The target is a Rap1a immunity protein domain-containing protein from Rhodopseudomonas palustris.

Target sequence: MELIVTTNREILMRLYIALSLLGVFNFANPVLAGSEFTGNELLVACNSSDEMVKLVCRKYIAGIAQGMRIGISIAGKNGDCLPDQATETQLTRIAVKFMTEAPEHLHYPAAPIVALGLRSVFKCPTQ

Starting antibody Fv, with heavy (HC) and light (LC) chains each numbered sequentially: VH: EVQLVESGGGLVKPGGSLKLSCAASGFTFSDYSMSWVRQTPEKRLELVAHIRRGGSKTYYPDTVKGRFTISRDNAKNTLYLQMSSLKSEDTAMYYCTRVKQYAGTFDYWGQGTTLTVSS VL: DIVMTQSHKFMSTSVGDRVSITCKASQDLDYDLAWYQQRPGQSPKLLIYSATDRDTGVPDRFTGSGSGTDFTFTISSVQAEDLAVYYCQQTFEFPPTFGGGTKLEIK

In silico complex, binder last:
Amino acid sequence: MELIVTTNREILMRLYIALSLLGVFNFANPVLAGSEFTGNELLVACNSSDEMVKLVCRKYIAGIAQGMRIGISIAGKNGDCLPDQATETQLTRIAVKFMTEAPEHLHYPAAPIVALGLRSVFKCPTQ
Amino acid sequence: EVQLVESGGGLVKPGGSLKLSCAASGFTFSDYSMSWVRQTPEKRLELVAHIRRGGSKTYYPDTVKGRFTISRDNAKNTLYLQMSSLKSEDTAMYYCTRVKQYAGTFDYWGQGTTLTVSS
Amino acid sequence: DIVMTQSHKFMSTSVGDRVSITCKASQDLDYDLAWYQQRPGQSPKLLIYSATDRDTGVPDRFTGSGSGTDFTFTISSVQAEDLAVYYCQQTFEFPPTFGGGTKLEIK
């Protein structure tokens, strides 16, 4: 097992790419599947002392929460499981706690890991 | 253009009741949590009620709990505040507000409607 | 409830000056703080959320900084239209609570 140490610019670039992929599903997704931002990379970003890197972490997690809400609503389920008043900072604390307590999966893409952590706290429907 | 228009304010005696309405337009009303925020004559801002976008979950500070009821009609794009057992301390400008998703802040405010509670 | 303190009720400044308004919380908020502007006769307007993030359409001269218990709102070059009361608000826990406001007066 190898711990990847990356610069703040490299972390920001990876986060920028991951945020772009959240909005682009139809064309770029198959081509970029192998470059998806990992749970390890997200956890490093969220624990950074750099304010810009921490900001991008919060925005990434907020994007996942918004995607979950939309997906639940399209499926005709109770989309109100994630309260609007739950702030980006609160959602970040929940996701960071989950990732920290379950390190065995952090080499996988960050988005499903964050979604799982948020679902476990707010009891959002799975199907 | 997002618009929130409050109505129903007026003069009420202590112990009385009043219902405020807020007409929303320019956005998908059912996608947003909504709140009522009041501004006292001393210019202090206070949240008085919050309702989640589905309408089934409501929240109140202790100062109004049991006296105020927030509700919404998503088909009519309308938010309501039913107030009862009114006190002089409830005298304020009442604002209808939209809650910014995942920020807990109020990104749009109506013009406000005034409630005066006086003998 | 979390108490939000704005120690200066009034501040005087001149057009073109840099001015900073402070807000202190009774407990650690992380980044869960907002700033509002209320011009005379108008409703409050959201300027800053999550301590540092400008809301859509808010000019660059308005910035927020700080975390935890100590927060600062700065206008880098005051304009005449910035005559207003400025409120901080915590979003860390229910009920969200506001500071008492700081009235900015233009000389």

All structures and outcomes here are computed predictions, and none has been checked in the lab.

The first mutant, HC A103P + LC S50D, ranks far lower than the starting antibody, which remains the working design. HC A103 only grazes target D84 and T87, and LC S50 lies beside target E88. The mutant has no reliable pose, so explanations are guesses: proline may distort CDR-H3, or the new aspartate may repel target E88.

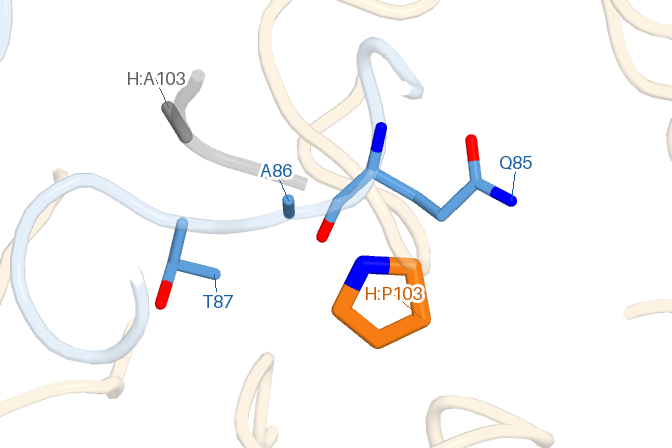
HC A103P laid onto the earlier pose, with the old side chain gray, the new one orange, and target Q85, A86 and T87 blue. Throughout, dashed lines are the polar contacts of just the one model drawn; a bond that most other predictions lack is treated as absent in the text.

LC Y31Q + LC Y49D is a much poorer predicted binder. LC Y31 normally rests against target R58, while the framework residue LC Y49 brushes target K59 and E88. The new contacts cannot be predicted with confidence. Losing aromatic surface could hurt, as could adding a negative charge near target E88.

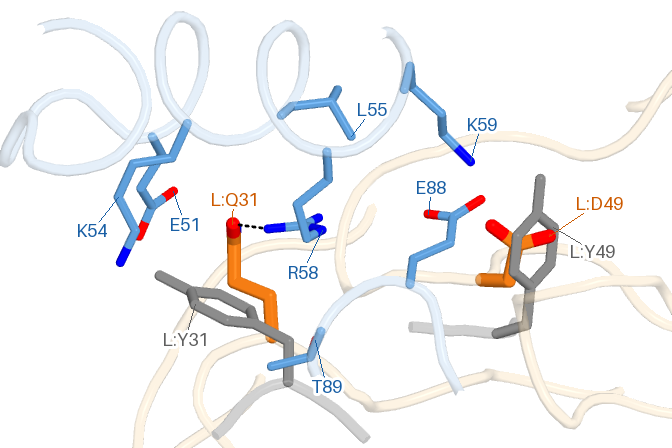
LC Y31Q + LC Y49D, shown with target residues including R58, K59 and E88.

HC S33R + LC S50Y ranks far lower. In the working design, HC S33 sits against target D84 and hydrogen-bonds to it, including through its backbone. Arginine might look like a natural partner for an aspartate, but no convincing complex emerges. It may be too long for this spot, or the tyrosine may crowd target E88.

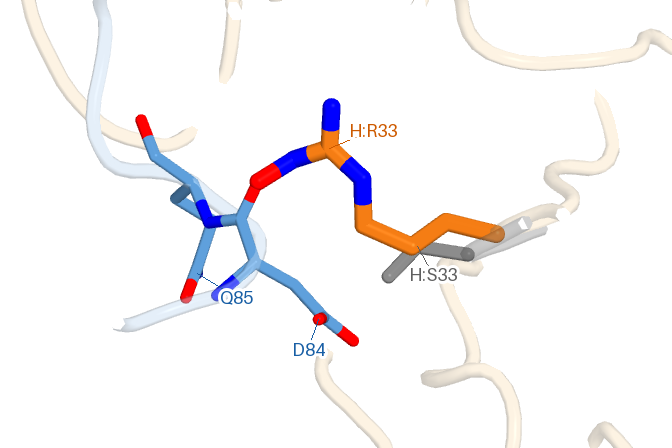
HC S33R beside target D84 and Q85.

The single change HC K100H makes a poorer predicted binder. The lysine has only marginal contact with target D84, and the mutant's placement is uncertain, so contacts explain little. Its positive charge may help near that aspartate, something a mostly neutral histidine would not supply.

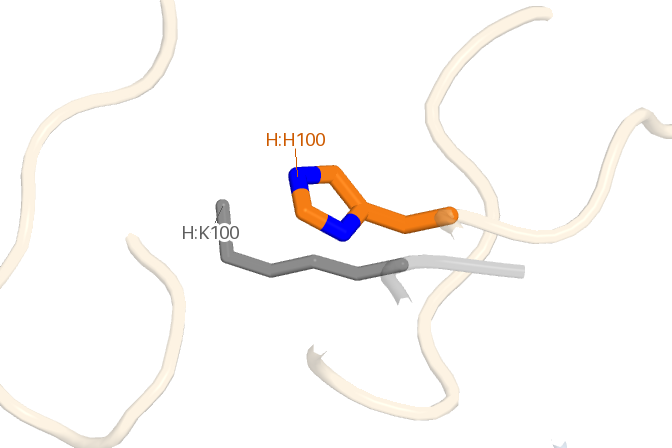
HC K100H, with no target residue close enough to be drawn.

HC V99P + HC Q101L ranks higher and becomes the working design. At HC 101, a hydrogen bond to target Q66 gives way to leucine packing against target R69 and D84. HC V99 grazed target D84, whereas the proline has no steady contact and might instead stiffen CDR-H3. Nearby, the HC D31 backbone gains a hydrogen bond to target R69, while HC S33 and HC R53 lose their packing against target D84 and R69, respectively. Either change could account for the gain.

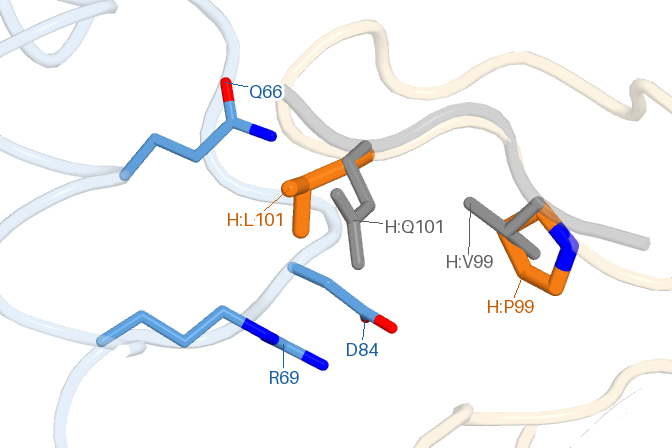
HC V99P + HC Q101L with target Q66, R69 and D84.

With HC R52N + LC D30S, the antibody ranks lower than the new working design. Both original residues form salt bridges, HC R52 with target D80 and LC D30 with target R93. The mutant has no dependable pose, but neutral replacements cannot keep those charge pairs, which probably explains the drop.

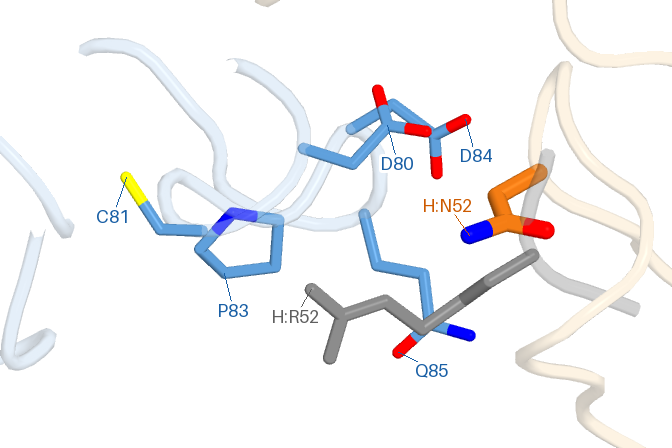
HC R52N near target D80, C81, P83, D84 and Q85.

HC K100A + HC G104H is a far poorer predicted binder. HC K100 lies near target D84, and HC G104 skims target Q85 and T87. Where the mutant would sit is unclear. Removing the lysine's charge may again carry a cost, and a histidine ring may not fit where glycine did.

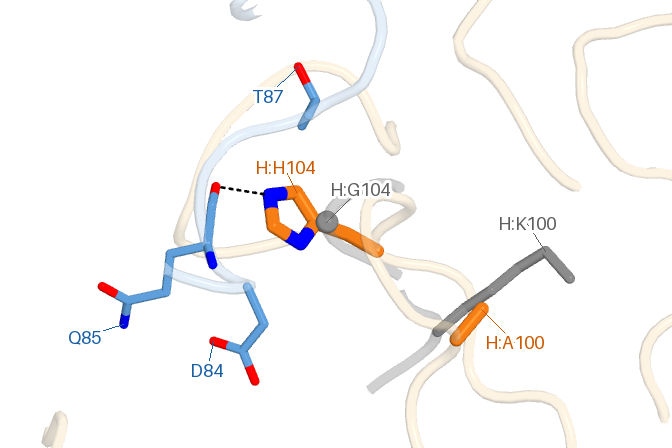
HC K100A + HC G104H with target D84, Q85 and T87.

HC R52F + LC D32Y ranks far lower. Phenylalanine cannot form the salt bridge to target D80, and tyrosine replaces a short aspartate that nestles against target T87 and T89 and hydrogen-bonds to both. No trustworthy pose results, and either ring could be a poor match for these polar partners.

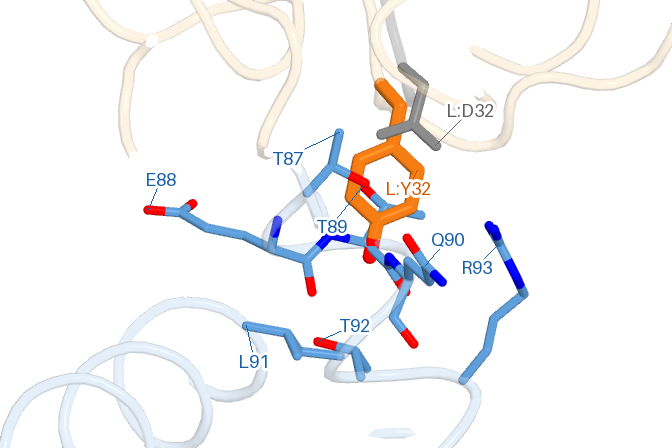
LC D32Y laid onto the earlier pose, alongside target residues T87 through R93.

HC Y102F is a better predicted binder and is carried forward. The ring still packs against target A65, Q66, D84 and L91, and now also meets target R69. Its backbone keeps the hydrogen bonds to the backbone of target D84 and E88. Only a hydroxyl has gone, suggesting that this site prefers a nonpolar ring tip. The gain comes even though HC D31 loses its bond to target R69 and HC R53 its packing against target D80.

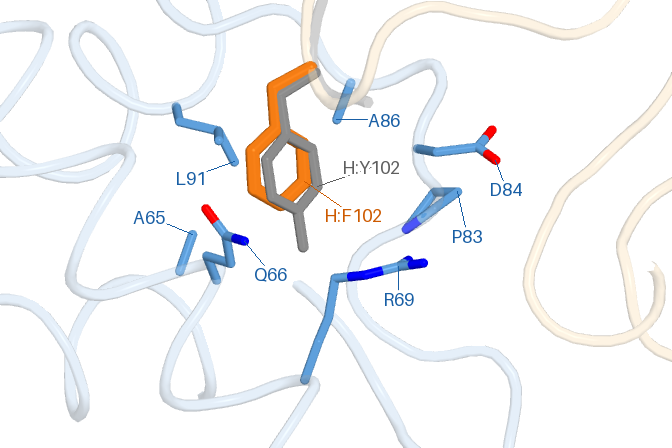
HC Y102F among target residues including A65, Q66, R69, D84 and L91.

HC A103Q + LC D53F ranks lower. LC D53 had a salt bridge to target K59; now the new glutamine hydrogen-bonds to that lysine, and the phenylalanine lies against target M52 and L55. The antibody shifts, gaining hydrogen bonds to target S73, D84 and Q85. However, HC R52 loses its salt bridge to target D80, and HC S33 its backbone bond to target D84. The new contacts apparently fail to repay those losses.

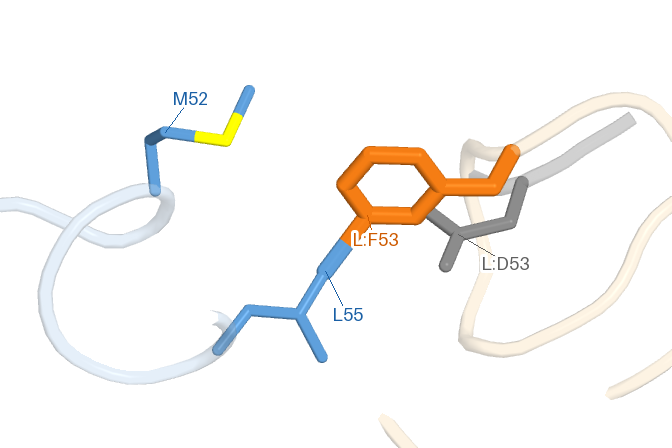
LC D53F with target M52 and L55, with the old binder laid onto the new pose.

HC T105E + LC D30S gives a much poorer predicted binder. HC T105 only brushes target Q85, whereas LC D30 touches target T89 and pairs with target R93. The complex cannot be modelled reliably. Giving up that salt bridge is one suspect, and adding a glutamate in the neighborhood of target D84 is another.

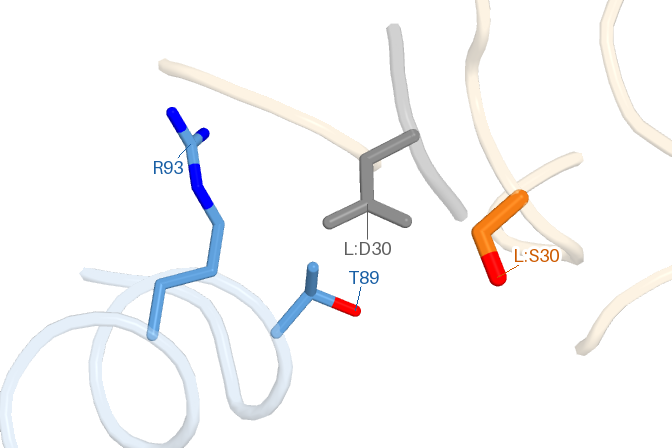
LC D30S beside target T89 and R93.

HC F102Y + HC A103F ranks far lower. It restores the less favored tyrosine and adds a large ring where alanine grazed target D84 and T87, and no clear pose is found. Earlier designs docked with that tyrosine, so the bulk at HC 103 probably contributes to the fall.

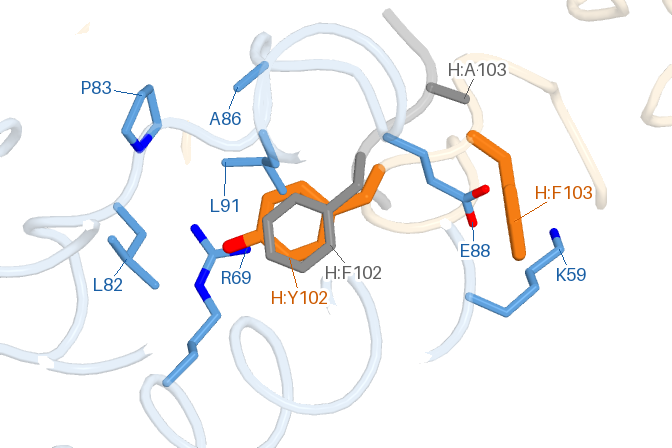
HC F102Y + HC A103F with target residues including K59, R69, E88 and L91.

HC Y32S + LC F92A ranks higher and takes over as the working design. Both changes trim peripheral aromatics. Serine grazes target D84 just as tyrosine did, while alanine gives up a faint contact with target R93. The HC D31 backbone regains its hydrogen bond to target R69. Smaller side chains may let the loops settle, but their own contacts do not explain the gain or show which change matters.

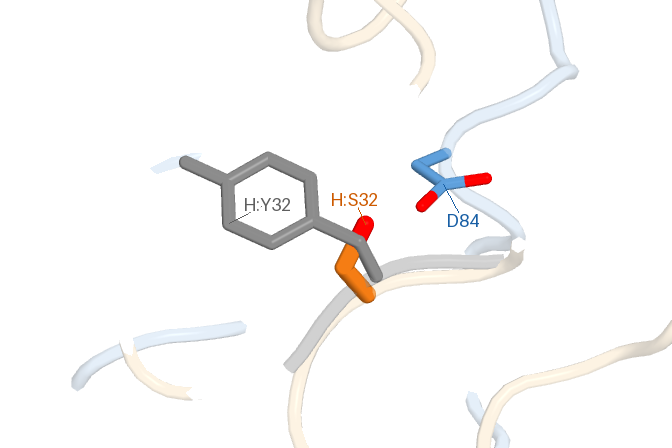
HC Y32S next to target D84.

HC R52L + HC G104A is a far poorer predicted binder. Leucine still touches target D80 but loses the salt bridge and the packing against target P83. The alanine now presses on target Q85, and HC R53 loses a hydrogen bond to the target C81 backbone. The missing charge is a likely cause, though the added methyl group could also crowd the interface.

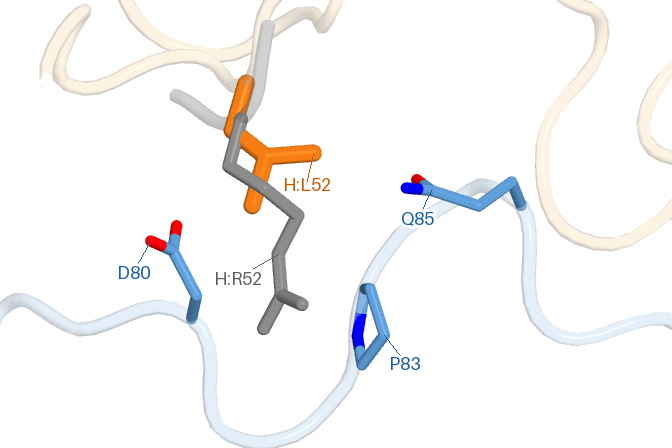
HC R52L with target D80, P83 and Q85.

HC F102W + LC Y49T ranks much lower. HC F102 is already closely surrounded, so tryptophan may overfill its site and strain the backbone bonds to target D84 and E88. With no credible pose, however, the loss of the LC Y49 ring near target K59 remains another possible cause.

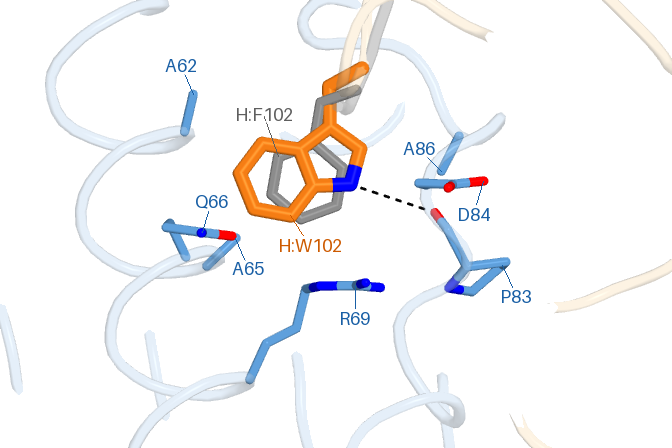
HC F102W among target residues including A62, A65, Q66, R69 and D84.

HC A103T ranks about the same as the working design and is not kept. Like alanine, threonine makes only glancing contact with target D84 and T87. The position seems to accept a modest increase in size without benefiting from it.

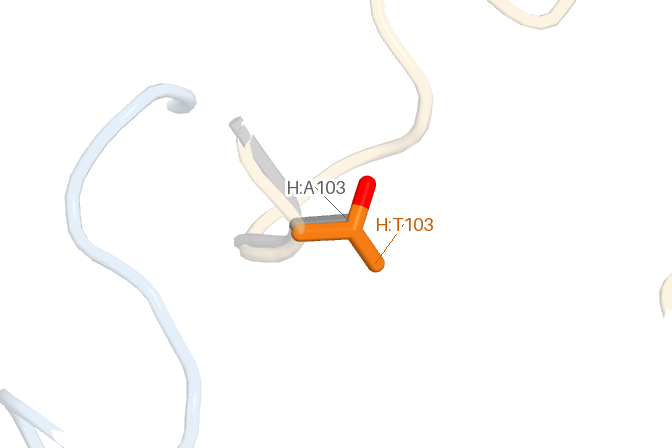
HC A103T, with no target residue near enough to appear.

The best design overall combines HC Y32S + HC V99P + HC Q101L + HC Y102F + LC F92A. It ranks far higher than the start, and its interface is predicted with moderate confidence.

Final sequence: VH: EVQLVESGGGLVKPGGSLKLSCAASGFTFSDSSMSWVRQTPEKRLELVAHIRRGGSKTYYPDTVKGRFTISRDNAKNTLYLQMSSLKSEDTAMYYCTRPKLFAGTFDYWGQGTTLTVSS VL: DIVMTQSHKFMSTSVGDRVSITCKASQDLDYDLAWYQQRPGQSPKLLIYSATDRDTGVPDRFTGSGSGTDFTFTISSVQAEDLAVYYCQQTAEFPPTFGGGTKLEIK

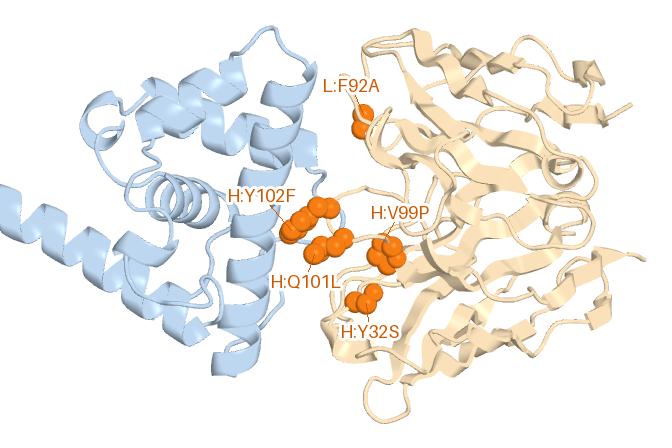
The whole final complex, with the target pale blue, the binder pale orange, and side chains that differ from the start as orange spheres.

Against this target, the predictions favor a nonpolar CDR-H3 tip surrounded by polar contacts. The clearest preference is for phenylalanine at HC 102, packed among target A65, Q66, R69, D84 and L91 while its backbone bonds to target D84 and E88. Leucine at HC 101 extends that packing, though it was only tried together with proline at HC 99.

Around the tip, the favored designs keep arginine at HC 52 for target D80, and aspartates at LC 30 and LC 53 for target R93 and K59. Short polar residues supply hydrogen bonds: serine at HC 33 to target D84, and aspartate at LC 32 to target T87 and T89. These preferences are inferred from paired changes, whereas lysine over histidine at HC 100 was tested alone.

The predictions argue against trading those salt bridges for neutral or hydrophobic side chains and, more tentatively, against tryptophan at HC 102, bulk at HC 103 and HC 104, or replacing LC Y31 and LC Y49. At the rim they favor small residues at HC 32 and LC 92, taken together, with the central ring and its polar surroundings left intact.